# Fitting a minibinder to a mycobacterial AMP-dependent synthetase/ligase

The surface covered by the binder consisted of an exposed β-strand edge and the helices flanking it, where hydrophobic side chains lay among arginines and acidic residues. The target came from an AMP-dependent synthetase/ligase domain-containing protein of an unclassified Mycobacterium, and the minibinder had 71 residues. All structures and binding effects here were computed, not measured.

Target: MLLIHDIAANNARRYPNKIALIDGDRRHSWSQLDDRARRLANVLLDRGLQAGDRVVVIARNCIEWPEISFGLSYAGLVAIPVNIRLAPDEVVHIVDDSGARAAIVHGDQFDRFAVPLV

Starting binder, the initial lead: MLSLKEVARKLAKKGYIFVFMQLPDSNSFSLIVFDKEGNVVGEIENAKNEEEFKEKLLELLEEIEEEEEEQ

This is the structural model for those sequences.
């Protein structure tokens, strides 16, 4: 069975210095992307999330999106991506109804979505 | 003394990731903040209610913004 994070792990092993992601001036090689994903996963598990827990993700397509996706995969967490064109009240409803144990909010979405979640 | 919105706007372009957690067993509110390098630069652990969480959140964001200006 191929897991999502296997893509990051295999490419980091085979092509560690090859650039995997470009977003404006920001770039990640496969080794950087894999390392960032693993670090994210370790922190989430260390702070009490467990395999199978649902995590809402509030971010647009950006360089951090793949690392979040791979990180959740490494941690065995279930990503619930949210359409950021939804109204903040609708997103709060999704978080409440999903049973999610966490919500990941990218900084560029913080002002719009983080205040309502609190 | 910046509002939560003002601090959020200053940090929005810096690639930060905010992880909000409410673990059912504890009924507490937690936050982890990652910078654009993927390092944990702050967190709130086990705030007991929304009011305490908001107070701690504002303090944390002001602290992070202050450190960014020093660099």
């Amino acid at each position: 069975m191929l897991l999502i994070h296997d893509i990051a792990a295999n490419n980091a092993r085979r092509y560690p210095n090859k650039i995997a992601l470009i977003d404006g001036d920001r770039r990640h090689s496969w080794s950087q992307l894999d390392d960032r994903a693993r670090r994210l996963a370790n922190v989430l598990l260390d702070r009490g999330l467990q395999a199978g827990d649902r995590v809402v993700v509030i971010a647009r397509n950006c360089i951090e999106w793949p690392e979040i996706s791979f990180g959740l995969s490494y941690a065995g967490l279930v990503a619930i991506p949210v359409n950021i064109r939804l109204a903040p009240d609708e997103v709060v409803h999704i978080v409440d109804d999903s049973g999610a144990r966490a919500a990941i909010v990218h900084g560029d979405q913080f002002d719009r979505f983080a205040v309502p979640l609190v | 003394m910046l509002s939560l919105k003002e601090v959020a706007r200053k940090l929005a372009k810096k690639g930060y990731i905010f992880v909000f957690m409410q673990l059912p067993d504890s009924n507490s509110f937690s936050l982890i903040v990652f910078d654009k390098e993927g390092n944990v630069v702050g967190e709130i652990e086990n705030a007991k209610n929304e009011e305490e969480f908001k107070e701690k959140l504002l303090e944390l964001l002001e602290e992070i913004e202050e450190e960014e200006e020093e660099q």

## The paired strands

With valine in place of Phe20, in the binder's first strand, predicted binding improved greatly. Phenylalanine had packed against the target's Val105, Phe110, Ala114 and Val118; valine kept only the backbone hydrogen bond to Ala103. The ring may have crowded the interface, whereas valine is compact and suits strands. This design became the current lead.

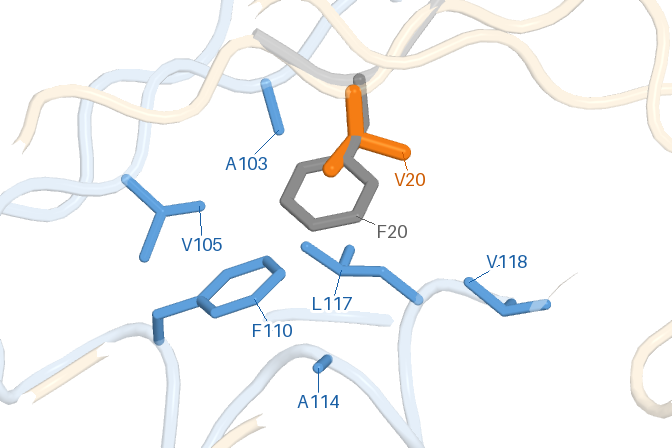
Valine in place of binder Phe20 near target Ala103, Phe110 and Ala114, with the old side chain gray, the new one orange and target residues blue. Here and below, any dashes link polar atoms that lie close in one sampled model; the text follows the consensus of the predictions, so the two can differ.

With phenylalanine in place of Gln22, just past that strand, the target was expected to be bound less well than by the current lead. The backbone bond to the target's Arg101 survived, and the ring added packing on Val95, Arg101, Ala102 and Ala103. These gains did not explain the decline.

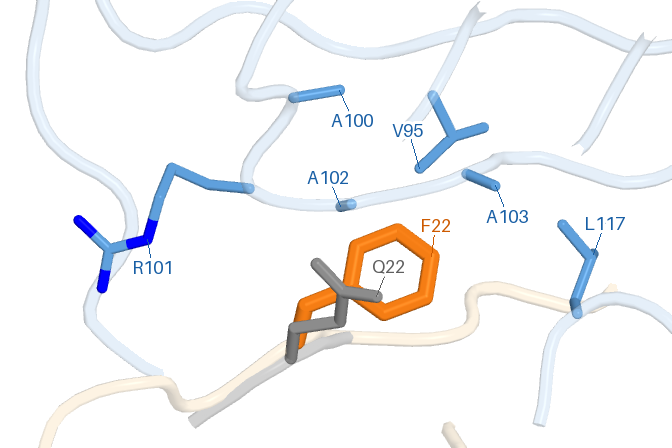
Phenylalanine in place of binder Gln22, near target Val95, Arg101 and Ala103.

Leucine in place of the binder's Ile17 gave essentially no change in predicted affinity. This strand position still touched the target's Ile68 and His106 but traded Glu64 for Ile104, suggesting that either aliphatic shape fitted.

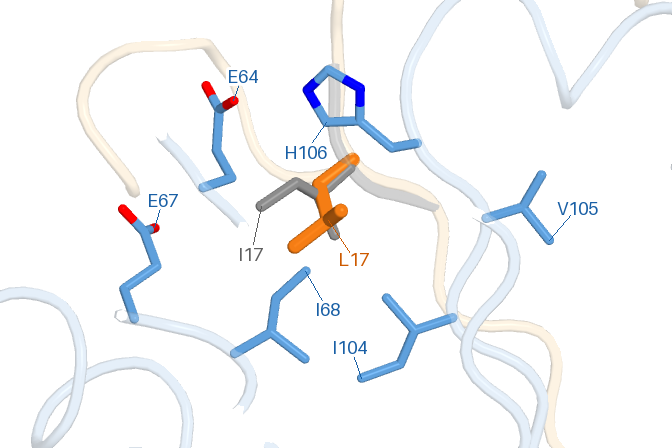
Leucine in place of binder Ile17, near target Glu64, Ile68, Ile104 and His106.

## The loop beside the target's arginines

With arginine in place of Lys36, in a binder loop, modelled binding suffered. Backbone hydrogen bonds to the target's Arg26 and Arg36 persisted, but the new side chain lay against Arg26, probably bringing like charges too close.

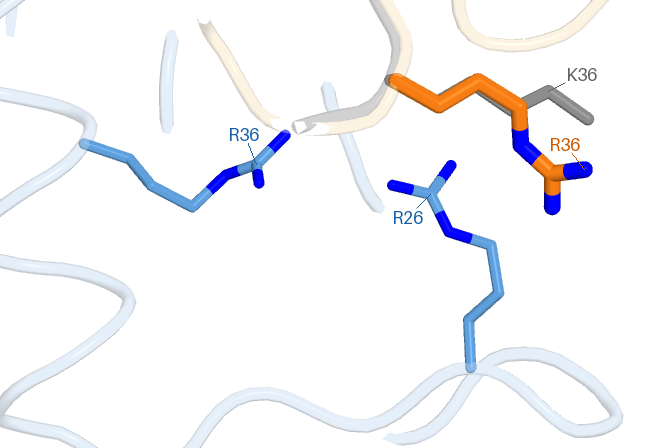
Arginine in place of binder Lys36, near target Arg26 and Arg36.

After glutamine was put in place of the binder's neighboring Glu37, the target was predicted to be bound about as well as by the current lead. Both residues bonded to the target's Arg36 and Arg39 through their backbone, so the charge appeared dispensable.

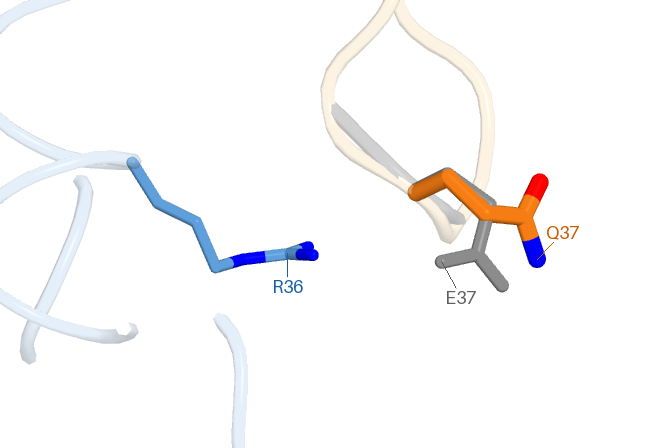
Glutamine in place of binder Glu37, near target Arg36.

## The sheet and its flanks

Leucine in place of Met21, in the binder's first strand, brought a large loss in predicted affinity. Methionine had touched the target's Arg47, Leu49 and Ala102; the shorter, branched leucine no longer reached Arg47. Length and flexibility seemed to matter here.

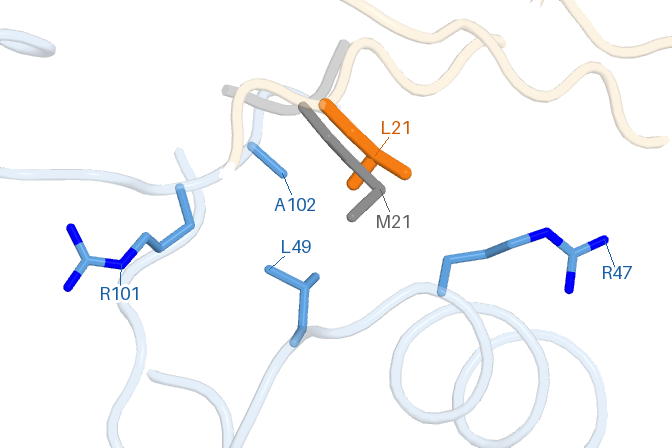
Leucine in place of binder Met21, near target Arg47, Leu49 and Ala102.

With isoleucine in place of the binder's Val20, computed binding weakened. The backbone bond to the target's Ala103 remained, and the longer side chain reached Ala114. Like the original phenylalanine, it touched more yet fared worse than valine, suggesting limited room.

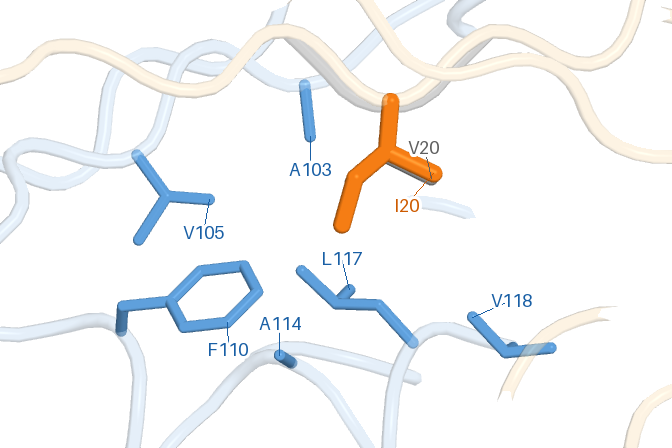
Isoleucine in place of binder Val20, near target Ala103 and Ala114.

With tyrosine in place of Glu43, in the binder's third strand, the target was expected to be bound far worse than by the current lead. A salt bridge with the target's Arg47 gave way to packing. The binder's Glu45 paired with that arginine instead, apparently without compensating.

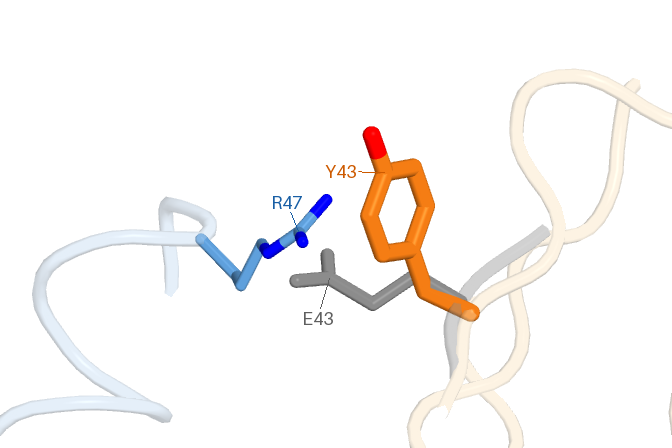
Tyrosine in place of binder Glu43, beside target Arg47.

## The first helix and the interface rim

Tyrosine in place of Ala12, in the binder's first helix, caused a steep drop in predicted affinity. Alanine had nestled against the target's Asp108, Phe110 and Asp111; tyrosine met His106, Gly107 and Asp108. The ring probably did not fit where helix and target approached closely.

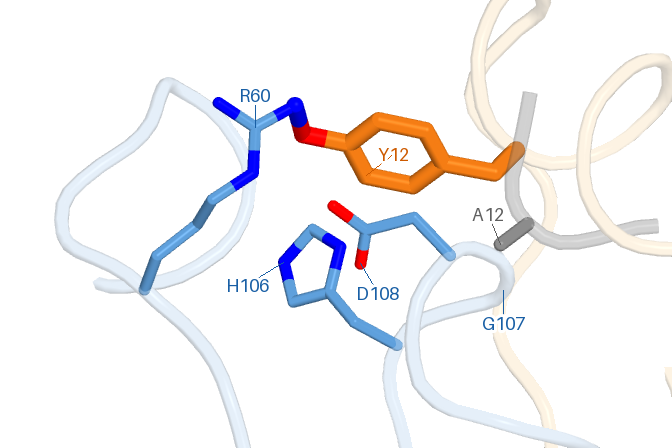
Tyrosine in place of binder Ala12 near target His106, Gly107 and Asp108, with the old binder overlaid on the new pose.

With arginine in place of the binder's loop residue Pro24, modelled binding suffered badly. Proline had only grazed the target's Arg101. Arginine gained a hydrogen bond to Gln50 and a salt bridge with Asp53, but set its positive charge beside Arg101. Repulsion, or the loss of proline's rigidity, may have outweighed the new bonds.

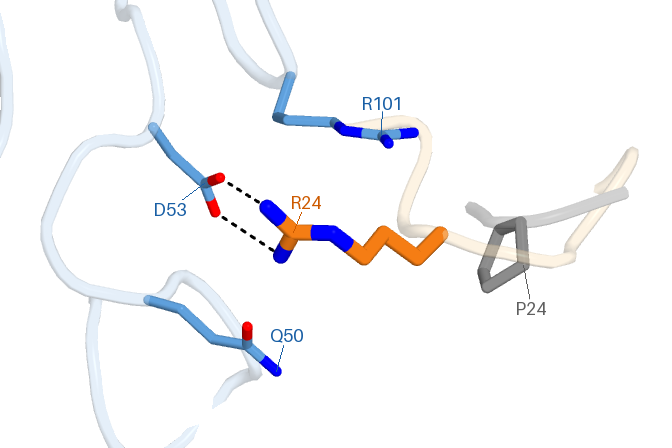
Arginine in place of binder Pro24, near target Gln50, Asp53 and Arg101.

With phenylalanine in place of Leu4, early in the binder's first helix, the target was predicted to be held much more weakly than by the current lead. The ring kept leucine's contact with the target's Val115 and added Phe110. However, the binder's Arg9 and Leu11 lost their packing on the target, suggesting that the bulk displaced the helix.

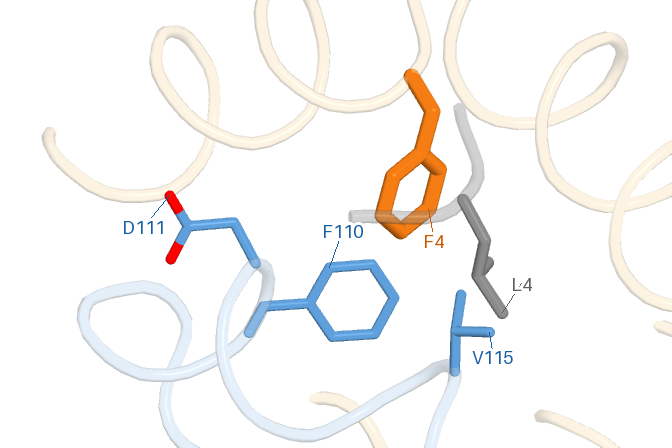
Phenylalanine in place of binder Leu4 near target Phe110 and Val115, with the old binder overlaid on the new pose.

Glycine in place of the binder's Glu37 left predicted affinity about unchanged. The loop's backbone bonds to the target's Arg36 and Arg39 survived without any side chain here, consistent with the glutamine design.

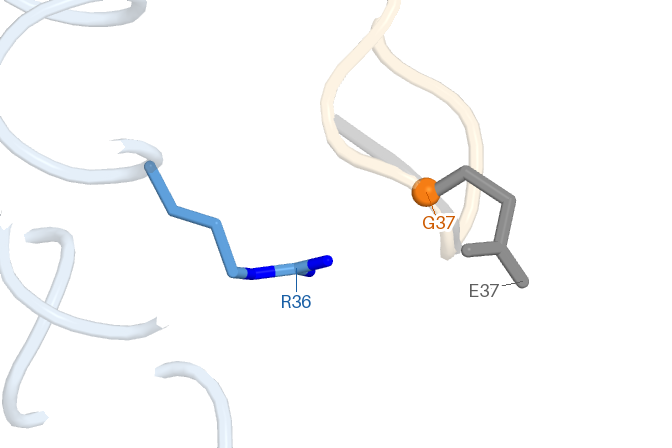
Glycine in place of binder Glu37, near target Arg36.

With proline in place of Lys5, in the binder's first helix, computed binding fell sharply. Lysine had formed a salt bridge with the target's Asp111 and a hydrogen bond to its backbone; proline scarcely reached it. Proline also lacks a backbone NH, so helix distortion may have contributed.

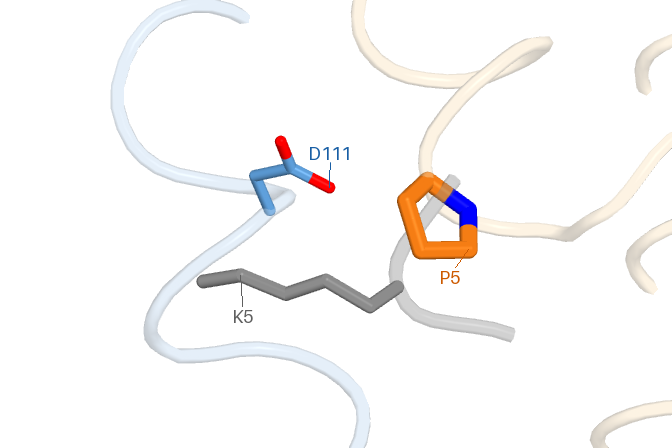
Proline in place of binder Lys5 near target Asp111, with the old binder overlaid on the new pose.

## Across the sheet to the helix

With tryptophan in place of the binder's Glu43, the target was expected to be bound far less well than by the current lead. As with tyrosine, packing replaced the salt bridge to the target's Arg47. An aromatic ring was apparently a poor substitute for the opposite charge.

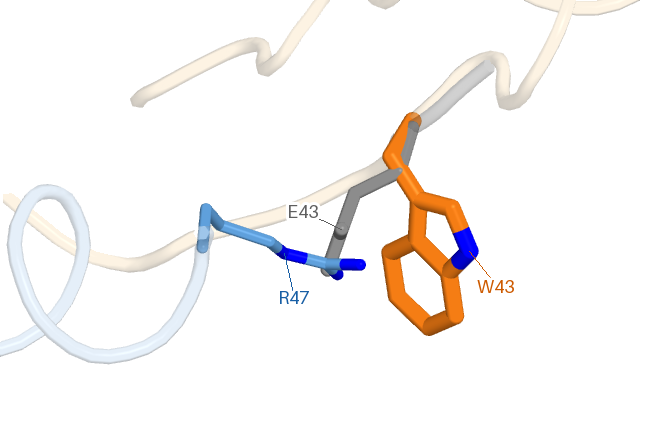
Tryptophan in place of binder Glu43, beside target Arg47.

Histidine in place of Val19, in the binder's first strand, produced a large loss in predicted affinity. Valine had packed on the target's Leu44 and Ile104. Histidine instead touched Phe110 and made a backbone bond to Val105, while the binder's Val20 took over Leu44. The strand had apparently slipped out of register, perhaps to keep a polar ring out of a hydrophobic site.

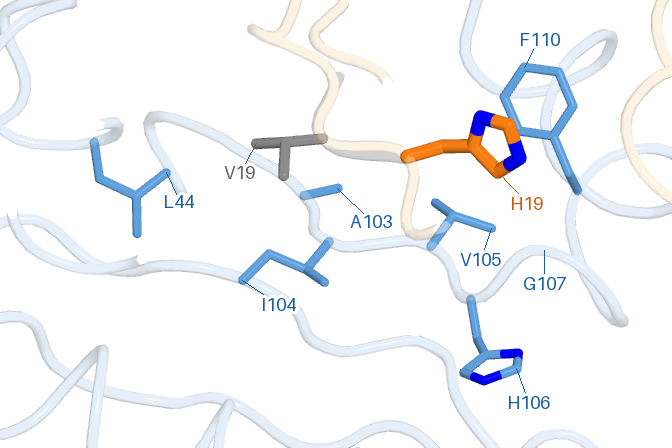
Histidine in place of binder Val19, with target Leu44, Ile104, Val105 and Phe110.

With glycine in place of the binder's Ala12, predicted binding improved. Alanine's packing on the target's Asp108, Phe110 and Asp111 gave way to glancing contact with Gly107, Asp108 and Phe110. Glycine usually destabilizes helices, but its advantage over alanine, and alanine's over tyrosine, suggested that space was scarce. The gain came despite the binder's Lys5 losing its salt bridge, and this design became the current lead.

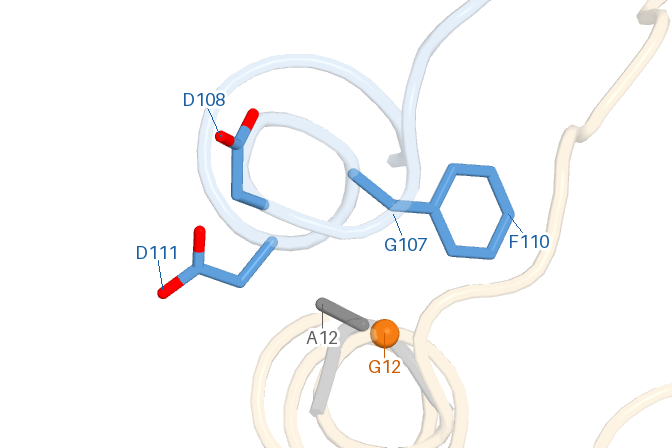
Glycine in place of binder Ala12, near target Gly107, Asp108 and Phe110.

## What the target asked of a binder

The best design carried two swaps, valine in place of Phe20 and glycine in place of Ala12. It was predicted to bind far better than the starting binder, with a confidently modelled interface.

Final binder: MLSLKEVARKLGKKGYIFVVMQLPDSNSFSLIVFDKEGNVVGEIENAKNEEEFKEKLLELLEEIEEEEEEQ

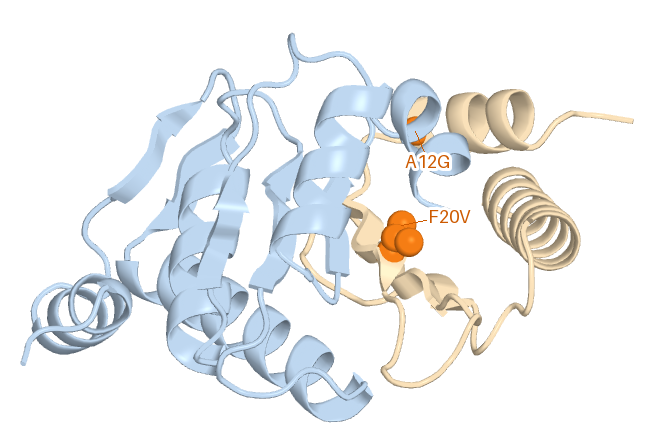
The final complex, with the target pale blue, the binder pale orange and side chains differing from the start shown as orange spheres.

The predictions favored backbone pairing of binder residues 16, 18, 20 and 22 along the target's edge from Gly107 to Arg101. On the binder, they preferred a hydrophobic valine at 19, a long, flexible methionine at 21, an acid at 43 facing the target's Arg47, leucine at 4 and lysine over proline at 5. Small residues did best at 12 and 20, while 17 accepted either isoleucine or leucine and 37 tolerated both swaps. The binder's Phe18, Ile32 and Phe34 also supplied packing, though they were never varied.

The predictions disfavored aromatic rings at binder positions 4, 12, 20, 22 and 43, histidine at 19, and new arginines beside the target's Arg26 or Arg101. On this surface, they generally favored a compact fit over added bulk.